The target is the sporulation protein SsgA.

Target sequence: MEATIEEEIDLRLVLSPDNGITVPARLRYRTDDPYAVHVSFHIHSDTPVHWTFARELLIEGVFRPCGQGDVRVWPTRHAAQPVVCLALSSPDGDALLETPTVTVSSWLERTLRAVPPGGEAGLLGIEEGLEALLSPES

Starting nanobody, numbered sequentially along the chain: QLQLVESGGGLVQAGGSMRLSCAASGTISDYYMGWHRQAPGKQRELVAKILRSITYYDDSVKGRFTISRDNTKNTVYLQMNSLKVEDTAVYYCAASEDYDPDPQYWGQGTQVTVSS

Co-folded model of the target and the binder:
Amino acid sequence: MEATIEEEIDLRLVLSPDNGITVPARLRYRTDDPYAVHVSFHIHSDTPVHWTFARELLIEGVFRPCGQGDVRVWPTRHAAQPVVCLALSSPDGDALLETPTVTVSSWLERTLRAVPPGGEAGLLGIEEGLEALLSPES
Amino acid sequence: QLQLVESGGGLVQAGGSMRLSCAASGTISDYYMGWHRQAPGKQRELVAKILRSITYYDDSVKGRFTISRDNTKNTVYLQMNSLKVEDTAVYYCAASEDYDPDPQYWGQGTQVTVSS
């Protein structure tokens, strides 16, 4: 019992304080990996960049700065528009990305309707219980 | 100017439940709405926030408290279950048009007292 929640969005890749480019991206959430969100985008090739990190990190980042290490998320403004920033660090380089808060929050709402906060572990229990109910006894 | 009025506070025994309400004077559908609390001698602290239907909770209340909203009534709720003496505080409703860590609008507060 697998469901995938996807949305194609535009990210702004920040190049300098006054300069950025729009990068098409895909957000994915899978109920068989319920703690994680997946972000993929193309910078300058047909080979996409993929990142995976905690859904809770992205949720918290709508409300306050959070994260450490390779992934940091925080709310801010760009040209008076509320945005969520995502800082990604890897050995191959760093990226600073922005997306409107309404865009990411709308997608997060969809994931939370599928798997409510704190319901991630219970999803495995539901699948196991369903298998027991569907197993005939002789 | 958005005005916020809390209600529902009072005295409750530990382990009990209570629901707070926050009535807003105008439309709240695009606001960050939240509850904060201040215990005697302590700094005001975040309890919960809601933007649209996305919620965020302080670790001390996760699993016990639920924030919700009814946009047709311009009202935000805090359902508090499994109350502890440590939850005793004045609870404030707050609103902001943006993520701002210092909310733009505050209610007057409602006292919640949890007795052992």

All structures and outcomes here come from computation, and none has been measured in an experiment.

## Lysine at position 51

Does L to K at position 51 improve the binder's recognition of the target? No, predicted recognition is far worse than for the parent sequence, the best design so far.

In the binder's CDR2 loop, L51 rests against target F63. With lysine, no reliable complex is predicted, plausibly because a charge is costly to bury beside an aromatic ring. The leucine stays.

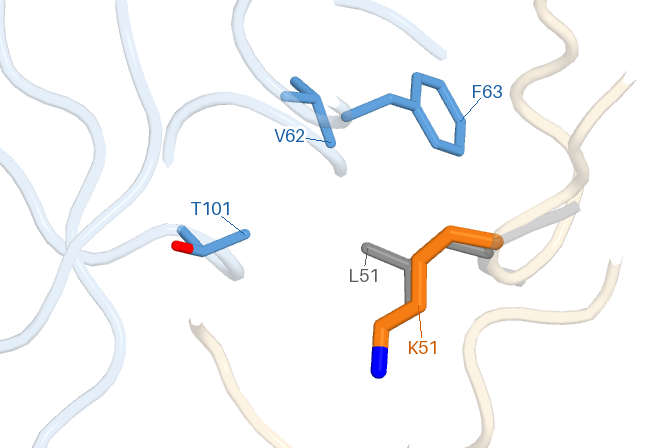
L to K at position 51, with the old side chain in gray, the new one in orange and target V62, F63 and T101 in blue. Dashes in these pictures mark polar contacts in a single prediction; a bond that most other predictions lack is treated as absent in the text.

## Tyrosine at position 55

After T to Y at position 55, does the binder attach better than before? No, it is predicted to attach less well.

T55 in CDR2 only grazes target I59 and F63. Tyrosine reaches target P117, but binder S53 loses a hydrogen bond to target E109, suggesting that the bulky ring disturbs the loop. The mutation is dropped.

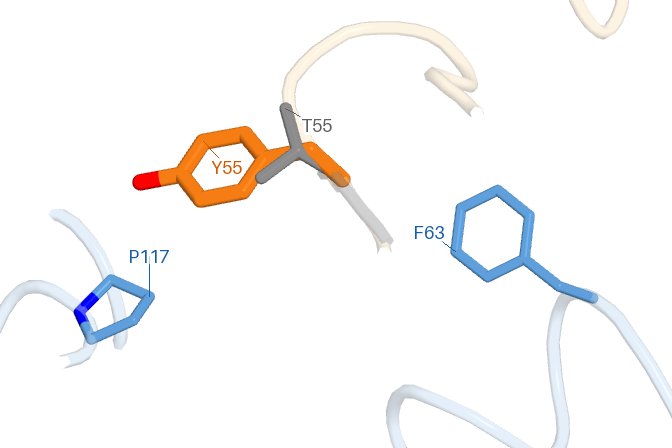
T to Y at position 55, with target F63 and P117.

## Positions 50, 56 and 98

Does a candidate combining I to P at position 50, Y to L at position 56 and D to K at position 98 bind less or more avidly than the parent sequence? Far less avidly, by prediction.

In the parent, I50 brushes target F63, Y56 lies against target E60, F63 and R64, and D98 in CDR3 forms a salt bridge with target R77. The candidate has no dependable binding arrangement and is discarded. Proline could distort the backbone, leucine offers less surface, and lysine could repel R77, but the blame cannot be assigned to any one mutation.

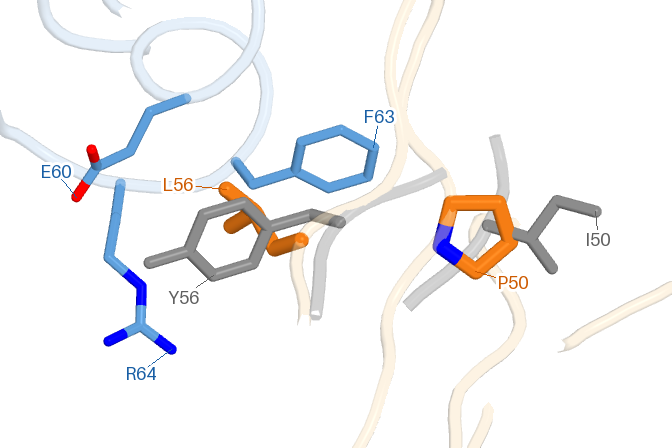
Y to L at position 56 and I to P at position 50, laid onto the parent's pose, with target E60, F63 and R64.

## Glutamate at position 51

Does L to E at position 51 confer better recognition? No, predicted recognition worsens sharply.

Replacing the leucine that meets target F63 again leaves the binder's placement uncertain. Both charges fare badly, which points to the loss of a nonpolar contact more than to the sign of the charge. L51 is retained.

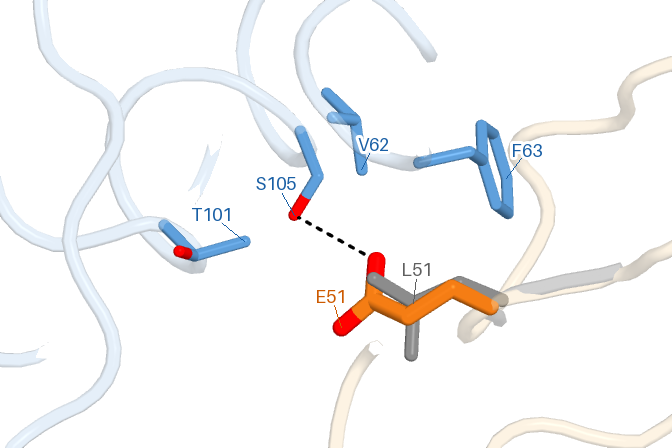
L to E at position 51, with target V62, F63, T101 and S105.

## Positions 30, 52 and 97

With D to N at position 30, R to L at position 52 and E to S at position 97, does the binder attach better? No, it is expected to attach less well.

Binder R52 forms a salt bridge with target E109, which leucine trades for contact with target S105 and S106. Position 30 has no lasting contact either way, and position 97 gains only a faint touch on target P82. The lost charge pair is a reasonable suspect, although this candidate does not isolate it. None of the mutations is kept.

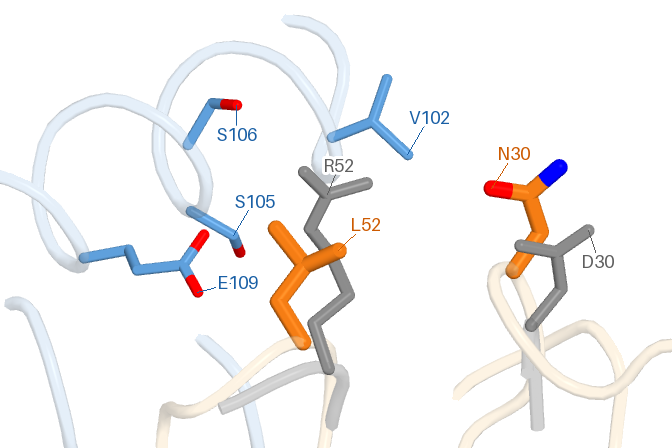
R to L at position 52 and D to N at position 30, with target V102, S105, S106 and E109.

## Leucine at position 54

Does the candidate with I to L at position 54 bind less or more avidly? It is predicted to bind more avidly, and it becomes the parent sequence.

I54 in CDR2 sits among the target's helical residues F63, S105, L108, E109 and L112. Leucine keeps most of these, exchanging L112 for V62. The side chains are equal in size, but leucine branches farther from the backbone, which may fit this largely nonpolar patch better.

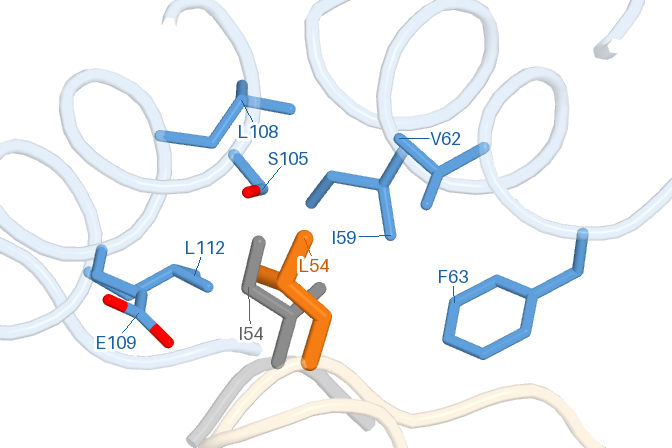
I to L at position 54, with target I59, V62, F63, S105, L108, E109 and L112.

## Serine at position 97

Does E to S at position 97, on its own, improve recognition? No, predicted recognition is essentially unaffected.

Neither side chain at this CDR3 position holds a steady contact with the target. Neighboring D98 gains packing against target R77, to no evident benefit, and the parent keeps E97.

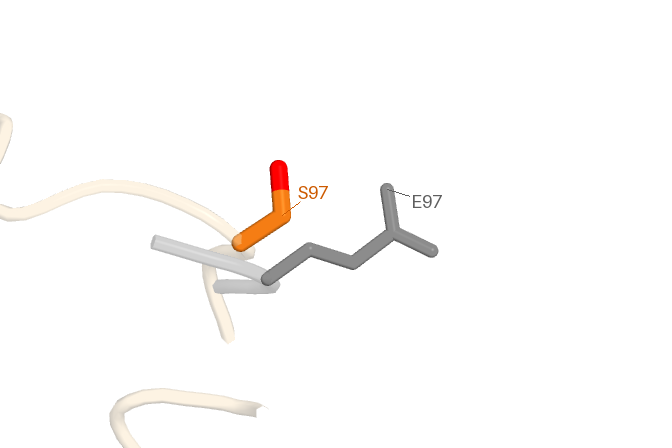
E to S at position 97, with no target residue close enough to draw.

## Positions 99, 100 and 101

After Y to W at position 99, D to S at position 100 and P to D at position 101, does the binder attach better? Yes, predicted attachment improves, and all three mutations enter the parent sequence.

Y99 in CDR3 lies on target strand residues P75 and T76, and the larger tryptophan extends to R77 and P82 as well. Elsewhere, binder R52 picks up target S105, while L54 adds target I59 and L112. Positions 100 and 101 make no stable contact before or after. Tryptophan's broad ring is the likeliest explanation, but its neighbors might help by reshaping the loop.

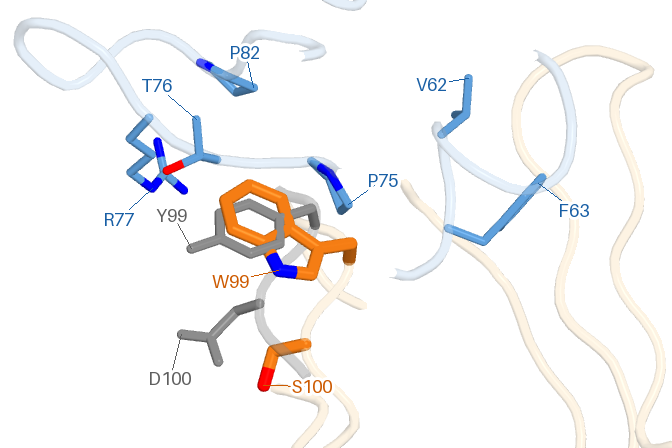
Y to W at position 99 and D to S at position 100, with target V62, F63, P75, T76, R77 and P82.

## Serine at position 51

Is binding less or more avid with L to S at position 51? It is predicted to be far less avid, so leucine remains.

Serine is small and uncharged, yet it too yields no trustworthy complex. Charge alone therefore cannot explain the results here. Lysine, glutamate and serine all take away leucine's hydrophobic contact with target F63, which is probably the common cause.

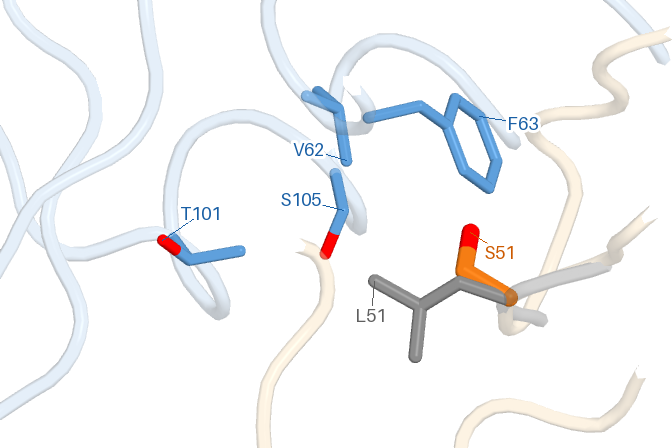
L to S at position 51, laid onto the parent's pose, with target V62, F63, T101 and S105.

## Asparagine at position 53

Does S to N at position 53 give improved recognition? Yes, predicted recognition improves, and N53 is carried forward.

S53 in CDR2 touches target E109 and hydrogen bonds to it, partly through its own backbone. Asparagine instead bonds to the backbone of E109 and rests against both E109 and target L112. Its longer reach seems to add packing along the helix while preserving a polar link.

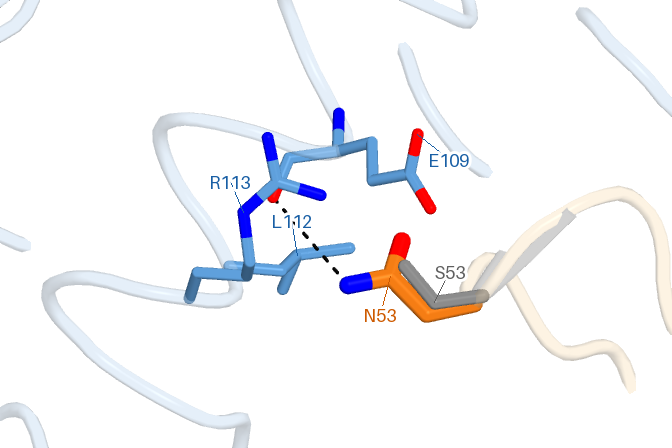
S to N at position 53, with target E109, L112 and R113.

## Asparagine at position 99

Does the binder attach better after W to N at position 99? No, modelled attachment is weaker.

In the current parent, W99 spans target F63, P75, T76, R77 and P82. Asparagine retains only F63 and P75. It adds a hydrogen bond to the backbone of F63, and binder D98 now meets P82, but these gains apparently cannot replace the wide ring. W99 stays.

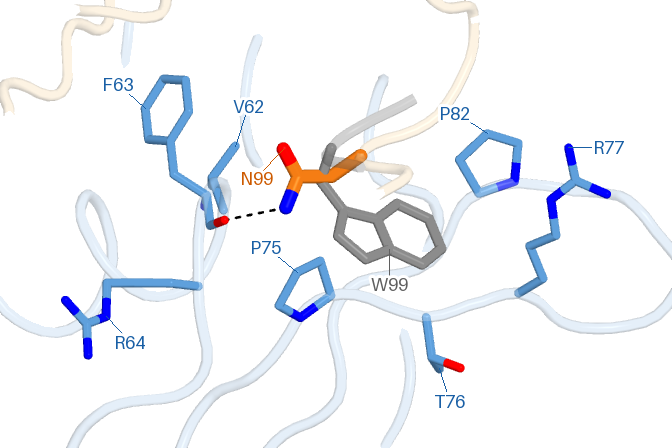
W to N at position 99, with target V62, F63, R64, P75, T76, R77 and P82.

## Isoleucine at position 54

Does the reversal, L to I at position 54, make binding less or more avid? Less avid, according to the prediction.

Binder L54 now nestles among target I59, V62, F63, S105, L108, E109 and L112, and isoleucine lets go of V62 and E109. In both backgrounds tested, only leucine reaches V62, supporting the idea that shape matters here. The parent keeps L54.

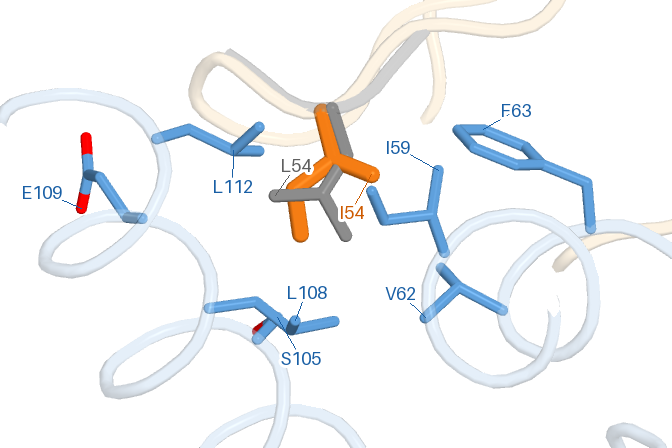
L to I at position 54, with target I59, V62, F63, S105, L108, E109 and L112.

## Tyrosine at position 53

Is the target recognized better with N to Y at position 53? No, computed recognition worsens.

Tyrosine touches target E109 and R113, but gives up L112 and the hydrogen bond to the E109 backbone. Next door, binder R52 loses its hold on target S105 and S106, including a hydrogen bond. The ring may be too bulky for this polar network, and N53 is kept.

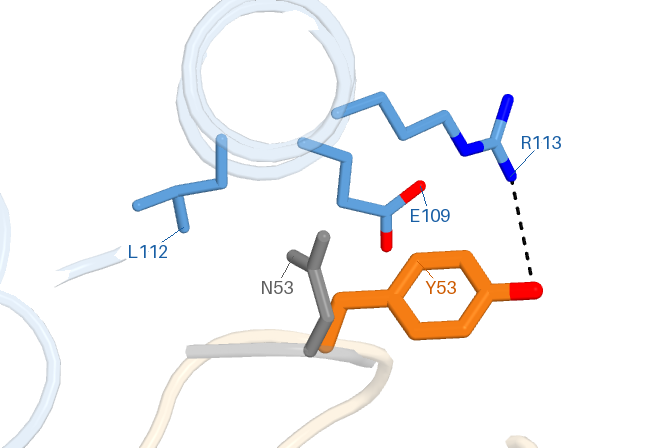
N to Y at position 53, with target E109, L112 and R113.

## Valine at position 56

After Y to V at position 56, does the binder attach better? No, it is predicted to attach about as before.

Like tyrosine, valine at this CDR2 position contacts target E60 and F63, but it misses R64. The backbone of binder Y57 gains a hydrogen bond to R64, which may offset the loss. The parent sequence is unchanged.

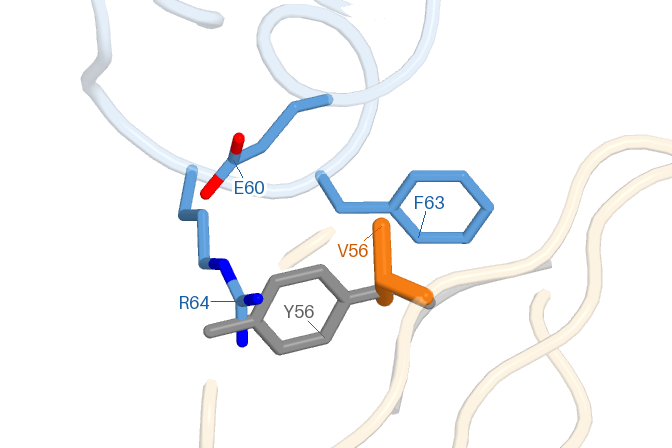
Y to V at position 56, with target E60, F63 and R64.

## Phenylalanine at position 56

Does the candidate with Y to F at position 56 bind less or more avidly? About equally avidly, by prediction.

Phenylalanine covers the same target residues, E60, F63 and R64, so tyrosine's hydroxyl group appears to contribute little. Y56 remains in place.

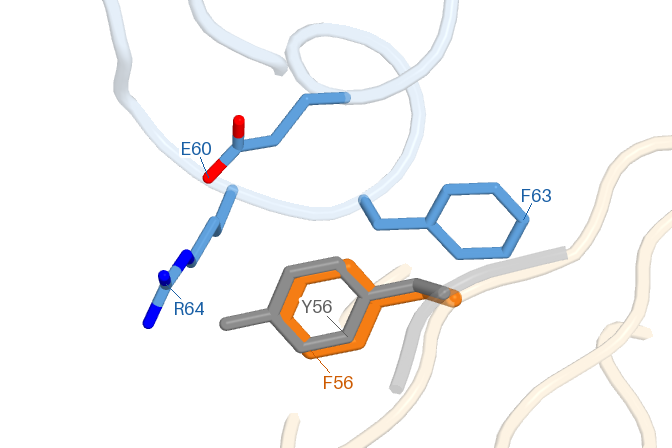
Y to F at position 56, with target E60, F63 and R64.

## Methionine at position 99

Does W to M at position 99 improve recognition? No, predicted recognition is far worse.

Methionine keeps target F63 and P75 but loses T76, R77 and P82. Binder R52 also loses target S105 and S106, although the backbone of N53 gains a hydrogen bond to target E109. Since polar asparagine and nonpolar methionine both fall short, this site probably rewards tryptophan's size and flatness. The mutation is rejected.

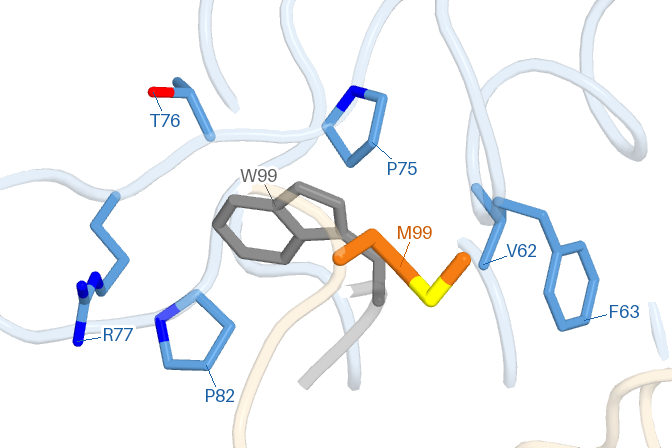
W to M at position 99, with target V62, F63, P75, T76, R77 and P82.

## Glutamine at position 52

With R to Q at position 52, does the binder attach better than before? No, it is expected to attach less well, and R52 stays.

Arginine lies along target S105, S106 and E109, with a hydrogen bond to S105 and a salt bridge to E109. Glutamine merely skims E109. Binder N53 now bonds to E109 through its own backbone instead of to the target's and slips off target L112, while L54 loses target I59. Arginine's length and charge may thus steady this whole stretch of CDR2.

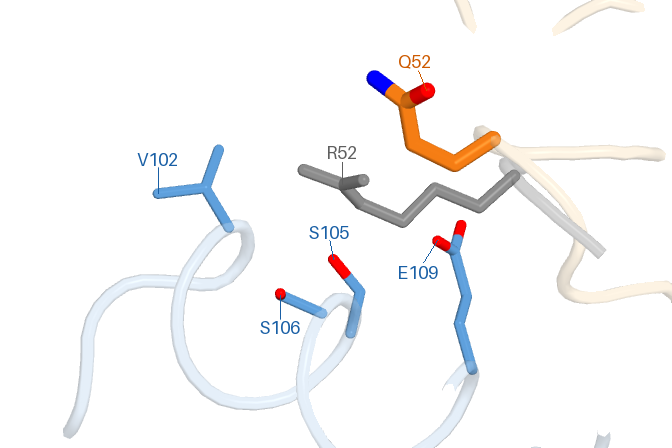
R to Q at position 52, with target V102, S105, S106 and E109.

## What SsgA wants from a binder

The best design carries I to L at position 54, Y to W at position 99, D to S at position 100, P to D at position 101 and S to N at position 53. It is predicted to bind far better than the starting nanobody, with a confidently modelled interface.

Final sequence: QLQLVESGGGLVQAGGSMRLSCAASGTISDYYMGWHRQAPGKQRELVAKILRNLTYYDDSVKGRFTISRDNTKNTVYLQMNSLKVEDTAVYYCAASEDWSDDPQYWGQGTQVTVSS

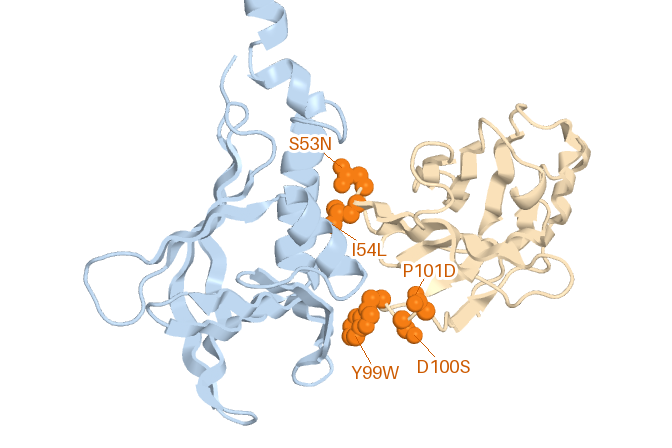
The whole final complex, with the target in pale blue, the binder in pale orange and side chains that differ from the start as orange spheres.

The predictions favor a binder that surrounds target F63, as Y32, K49, L51, L54, Y56 and W99 do here. Leucine is preferred at position 51, and it outperforms isoleucine against the helices at position 54. Position 99 does best with a broad tryptophan stretching from target F63 to the strand residues P75, T76, R77 and P82. Position 56 is more forgiving, accepting tyrosine, phenylalanine or valine.

Around target E109, the predictions favor a long, positive arginine at position 52 and a compact, hydrogen-bonding asparagine at position 53. Binder Y32 also bonds to the backbone of target V62, and D98 pairs with target R77, though neither was tested alone. The changes to avoid are charged or small polar residues at position 51, loss of the arginine at 52, bulky tyrosine at 53 or 55, and smaller side chains at 99.